The target is riboflavin kinase from Candidate Phyla bacteria.

Target sequence: MTSRLTGIVQKHLGRGARLGYPTANIAVAPEAEEGVFFGLTGLEGKNWPSIIFIGTPETFGDTEKRAESHLLDFTGDLYGKEITIEILQKHRDNQKFPDAEALIAQMEQDEAAVREFFKKKE

Starting minibinder: MTRSEAAREIVKVLIRGYYEARRLARIIGDPELIAAVRQLFIELIDAAQDNMDGREPLSINPA

All structures and outcomes here are computed predictions, untested by experiment.

Does predicted binding rise with R22I+D46N+L58R? The binder's helix 1 Arg22 forms salt bridges with target Glu108 and Glu111, and its helix 2 Asp46 hydrogen-bonds to target Ala100. Its loop Leu58 pairs backbones with target Phe97 and rests against Asp99, Ala100 and Leu103. No, it falls sharply. Asn46 keeps its bond, but Ile22 loses both bridges and Arg58 only grazes the target. Either loss could explain the drop.

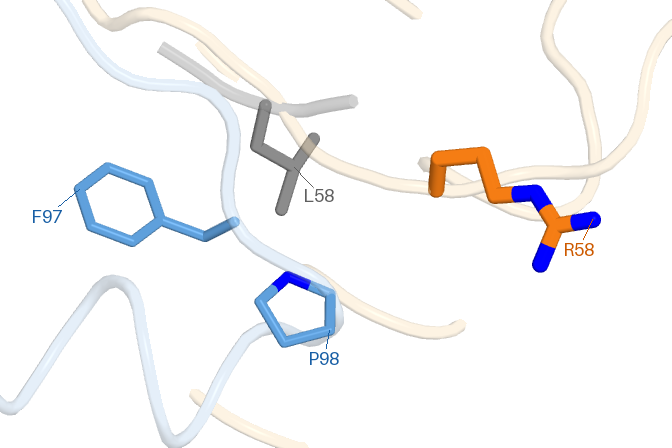
L58R near target Phe97 and Pro98, old binder overlaid on the new pose, with the old side chain gray, the new orange and target residues blue. Throughout, dashed lines are the polar contacts of just the one model drawn; the text counts only contacts that most of the models share.

Is complex formation favoured or disfavoured by R16N+Y19W? On helix 1, Arg16 touches target Thr23 near the like-charged Arg18, while Tyr19 meets target His70 and Met107. Favoured, the prediction says, and this becomes the baseline. Asn16 settles against target Tyr21, and Trp19 adds target Ile51 to the tyrosine's contacts. Less repulsion and a larger ring may both help.

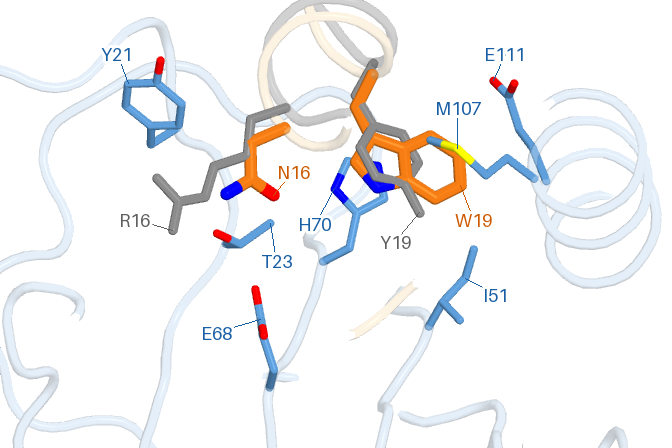
R16N+Y19W among target Tyr21, Thr23, Ile51, His70 and Met107.

True or false: does V13L+R55Q weaken predicted binding? Helix 1 Val13 brushes target Leu19 and Tyr21, and loop Arg55 hydrogen-bonds to the target's Pro98 backbone. False; it barely shifts, so the baseline stays. Leu13 lies against target Arg18 and Leu19, while Gln55 makes no lasting contact. The changes may cancel, or both may matter little.

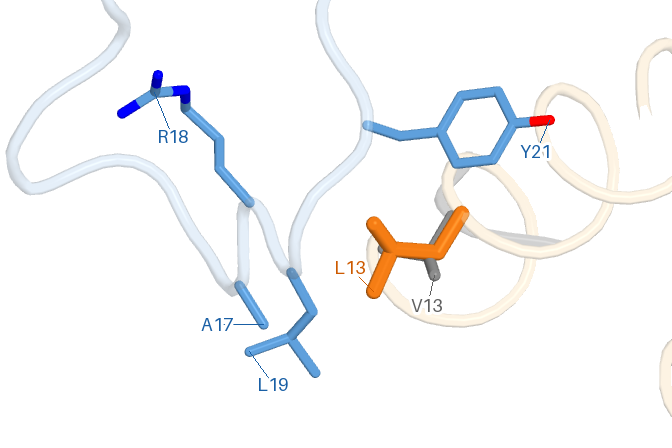
V13L beside target Arg18, Leu19 and Tyr21.

Does modelled binding rise with I15M+Q49N? Helix 1 Ile15 sits against target Leu103 and Met107, and helix 2 Gln49 bonds to the target's Pro98 backbone. No, it falls, and both mutations are dropped. Met15 keeps the same partners, but Asn49 loses its bond, probably because it is too short to reach.

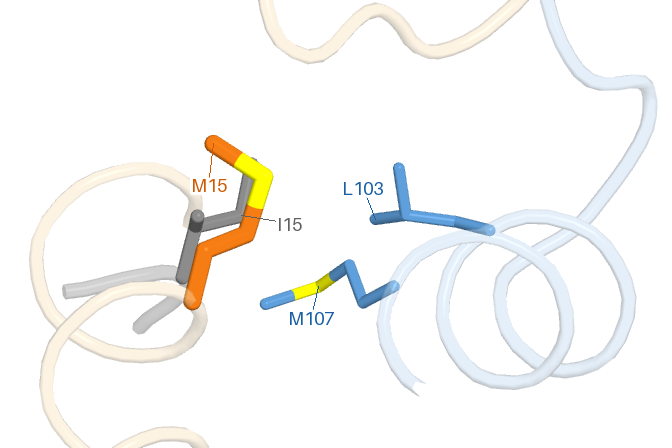
I15M with target Leu103 and Met107.

Does R38V+Q49K favour or disfavour the complex? Helix 2 Arg38 lies across target Ile104 and forms a salt bridge with Glu108, while the binder's Gln49 holds target Pro98. It is strongly disfavoured in the model, and discarded. Val38 and Lys49 hardly reach those partners. Valine has neither arginine's length nor its charge, though the lost hydrogen bond may share the blame.

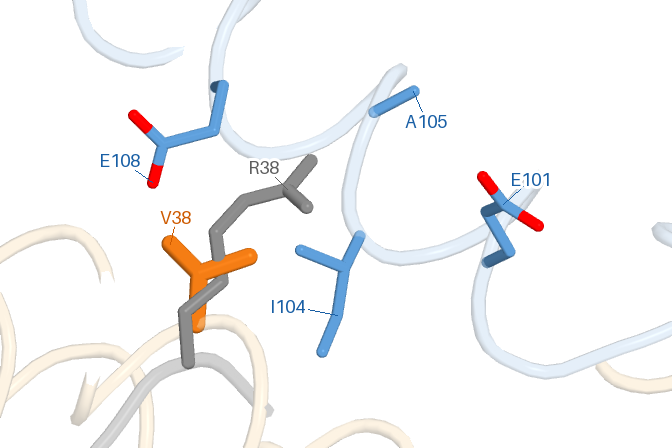
R38V facing target Glu101, Ile104 and Glu108.

Is it true that R22K+P57M makes a weaker binder? The binder's Arg22 bridges target Glu108 and Glu111, and its loop Pro57 skims target Lys96 and Phe97. No, predicted binding hardly moves, and the baseline stands. Lys22 keeps only the Glu111 bridge, while Met57 covers target Lys96, Phe97 and Pro98. The binder's Arg26 also reaches target Glu111, so new contacts may offset the loss.

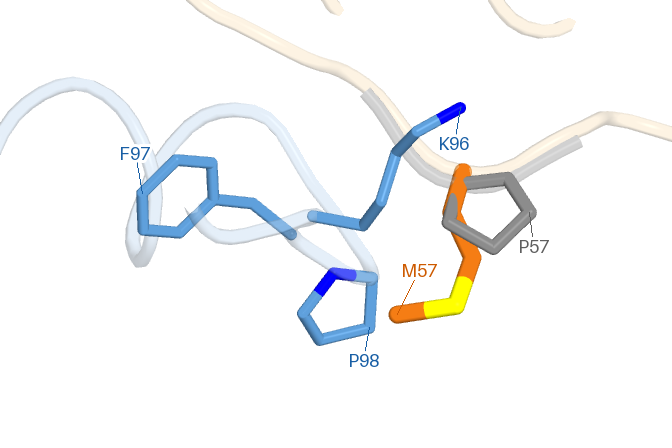
P57M against target Lys96, Phe97 and Pro98.

Does predicted binding rise after E20L+R23L? On helix 1, Glu20 grazes target Pro22 and Thr75, and Arg23 grazes target Asp73, Phe74 and Thr75. Yes, it rises, and both leucines join the baseline. Leu20 nestles against target Pro22, and Leu23 against target Asp73. The old charges formed no salt bridges with the target, so nonpolar side chains plausibly make better use of this surface.

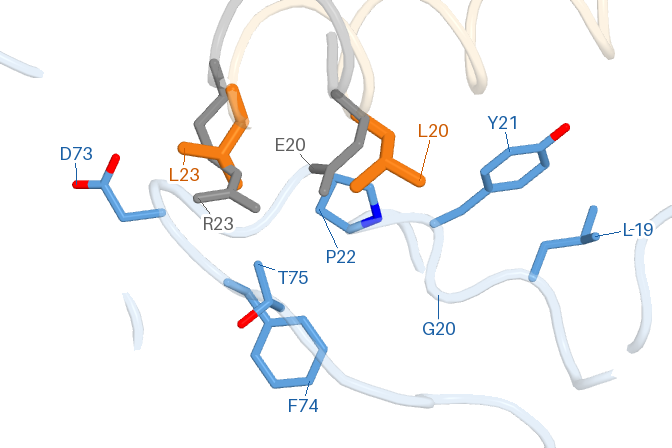
E20L+R23L near target Pro22, Asp73, Phe74 and Thr75.

Is complex formation favoured or disfavoured by I15T+N16H+L20V? The binder's Ile15 contacts target Leu103 and Met107, its Asn16 touches target Tyr21 and hydrogen-bonds to Thr23, and its Leu20 meets target Pro22. Disfavoured, by prediction, so the baseline holds. Thr15 keeps its neighbours but brings a hydroxyl to a greasy patch. His16 keeps contact without the hydrogen bond, and Val20 falls short of the target. Each could contribute.

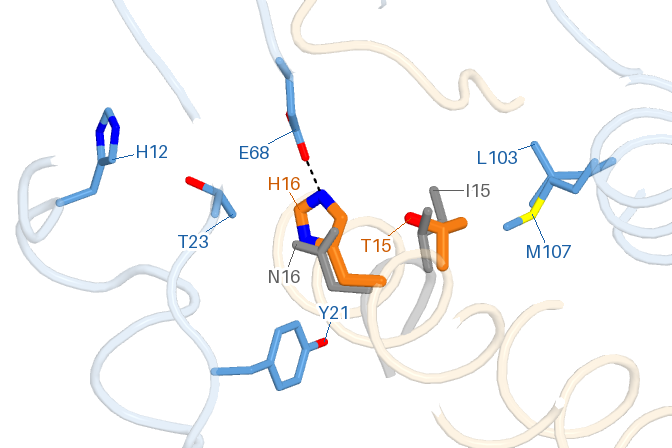
I15T+N16H with target Tyr21, Thr23, Leu103 and Met107.

True or false: does Y18L+L20F+L23Y weaken modelled binding? Helix 1 Tyr18 covers target Ile104 and Met107 and hydrogen-bonds to Glu108; the two leucines touch target Pro22 and Asp73. True, and the step is set aside. Phe20 and Tyr23 touch more of the target, both reaching its Thr75. However, Leu18 cannot make tyrosine's hydrogen bond, and the binder's Asn16 loses its own. Extra bulk apparently fails to compensate.

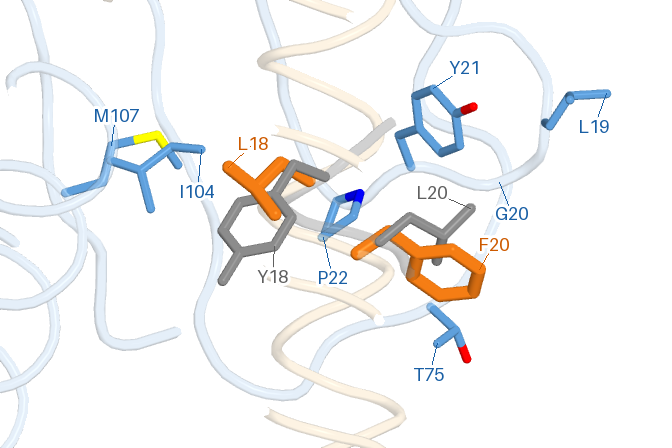
Y18L+L20F near target Tyr21, Pro22, Thr75, Ile104 and Met107.

Does predicted binding rise with I42M+Q49R+N61L? Helix 2 Ile42 rests on target Glu101 and Ile104, Gln49 bonds to target Pro98, and loop Asn61 touches target Asn94. No, it falls, leaving the baseline unchanged. Arg49 preserves the bond and Leu61 adds target Glu58. Met42 trades target Ile104 for Ala100, and the binder's Arg38 loses its bridge to target Glu101. A poorer fit for helix 2 is one possible cause.

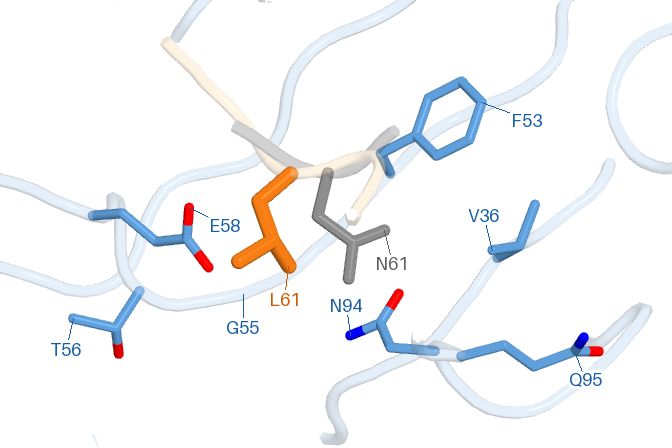
N61L near target Glu58 and Asn94.

Does I15L+L20F+I45R favour or disfavour the complex? The binder's Ile15 meets target Leu103 and Met107, its Leu20 meets target Pro22, and its helix 2 Ile45 meets target Ala100 and Ile104. It is heavily disfavoured in the prediction, and dropped. The model cannot place this binder reliably, so contacts offer no explanation. Arginine on a nonpolar patch is a plausible suspect, but is not tested alone.

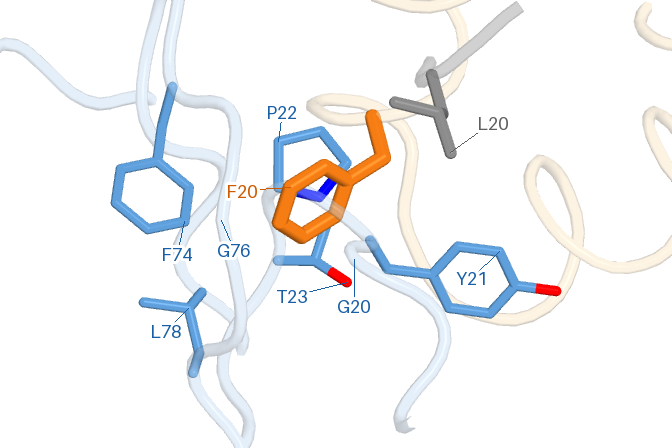
L20F near target Tyr21, Pro22 and Phe74, with the variant overlaid on the earlier pose.

Is it true that Y18Q+A63L makes a weaker binder? The binder's Tyr18 engages target Ile104, Met107 and Glu108, while its terminal Ala63 just brushes target Pro57. True, it is predicted to be much weaker, and is not kept. Gln18 only skims target Met107, and Leu63 hovers near target Asn25, Pro57, Arg66 and Glu68. Losing both the ring's packing and its hydrogen bond is the likelier cost.

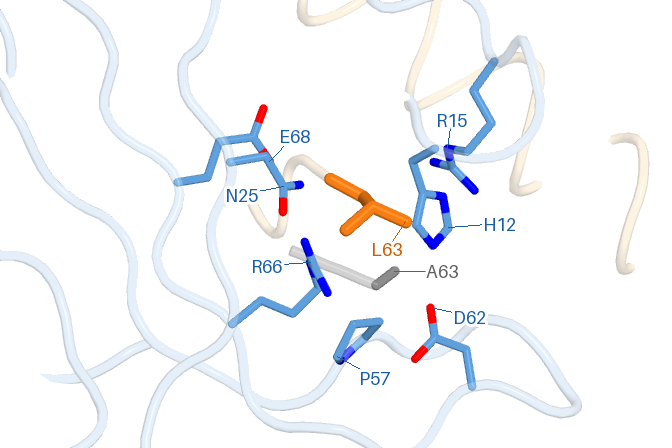
A63L near target Asn25, Pro57, Arg66 and Glu68, old binder overlaid on the new pose.

Does modelled binding rise after L58I+P62A? In the binder's loop, Leu58 pairs backbones with target Phe97 and touches Asp99, Ala100 and Leu103, while Pro62 sits against target Phe53, Arg66 and Glu68. No, it stays flat, and the baseline remains. Ala62 gives up proline's contacts, but Ile58 keeps the backbone pairing and lies against target Phe97 and Leu103. That may be enough to hold the loop.

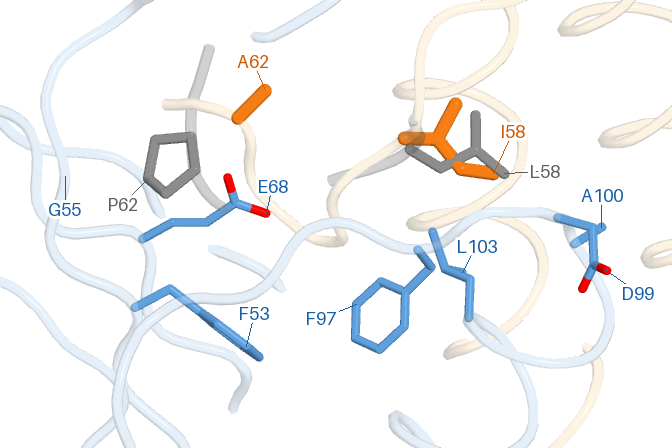
L58I+P62A with target Phe53, Glu68, Phe97 and Leu103.

Is complex formation favoured or disfavoured by N16F+L58I? The binder's Asn16 touches target Tyr21 and bonds to Thr23, and its Leu58 grips the target's Phe97 loop. Disfavoured in the model, so neither is kept. Phe16 contacts target Tyr21, Glu68 and His70 but loses the hydrogen bond, and the binder's Leu20 slips off target Pro22. Ile58 behaves as in the previous, neutral step, which casts suspicion on Phe16.

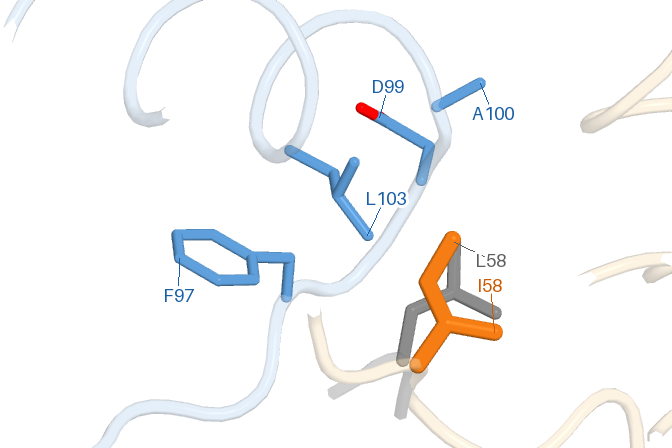
L58I beside target Phe97, Asp99, Ala100 and Leu103.

True or false: does I27R+S59K+A63Q weaken predicted binding? Helix 1 Ile27 has no lasting target contact, loop Ser59 touches target Lys96, and Ala63 brushes target Pro57. False, it strengthens it, giving a new baseline. Arg27 hydrogen-bonds to the target's Asp73 backbone and Thr75. Lys59 forms a salt bridge with target Glu58, despite the like-charged Lys96 nearby. Gln63 pairs backbones with target Glu58 and touches Asn94. Together, these polar links probably secure the interface's edges.

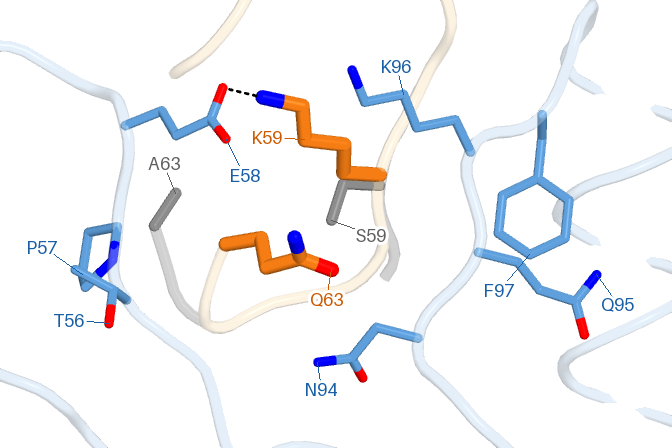
S59K+A63Q with target Glu58, Asn94 and Lys96.

Does predicted binding rise with Y18F+R22N+R38L? The binder's Tyr18, Arg22 and Arg38 all bond to target Glu108, and the arginines also bridge to target Glu111 and Glu101, respectively. No, it drops steeply, and the baseline stays. No trustworthy pose emerges, but removing a hydroxyl and two positive charges presumably leaves this acidic stretch without its partners.

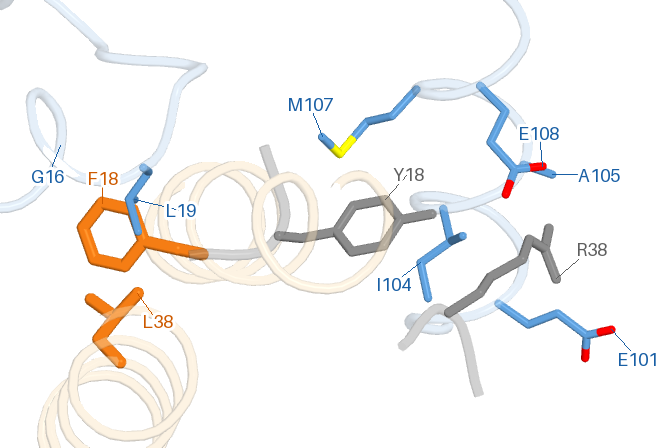
Y18F+R38L near target Glu101, Ile104, Met107 and Glu108.

The best design carries R16N+Y19W+E20L+R23L+I27R+S59K+A63Q. It is predicted to bind far better than the starting minibinder, with a confidently modelled interface.

Final sequence: MTRSEAAREIVKVLINGYWLARLLARRIGDPELIAAVRQLFIELIDAAQDNMDGREPLKINPQ

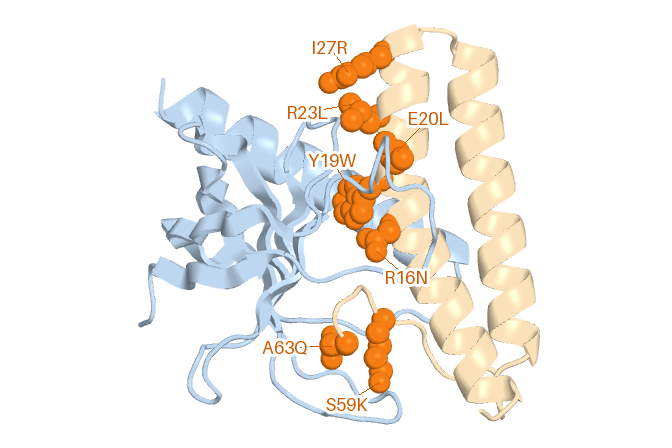
The final complex, target pale blue and binder pale orange, with mutated side chains as orange spheres.

So what does this target want? The predictions favour a nonpolar core over its Ala100, Leu103, Ile104 and Met107, supplied by the binder's Ile15, Tyr18, Trp19, Ile42, Ile45 and Leu58. Beside that core, the target's Glu101, Glu108 and Glu111 suit positive charges at binder positions 22 and 38, plus the hydroxyl of Tyr18.

Elsewhere on the binder, they favour a small hydrogen-bonding residue at 16, leucines at 20 and 23, and glutamine at 49. The loop should keep its backbone pairing with target Phe97, and Arg27, Lys59 and Gln63 together add polar links at the rim. Binder positions 13, 55, 57 and 62 look more forgiving.

The modelled results argue against putting charge into the core, stripping partners from the glutamates, or trading hydrogen bonds for bulk. Because every step combines mutations, these preferences remain inferences about any single position.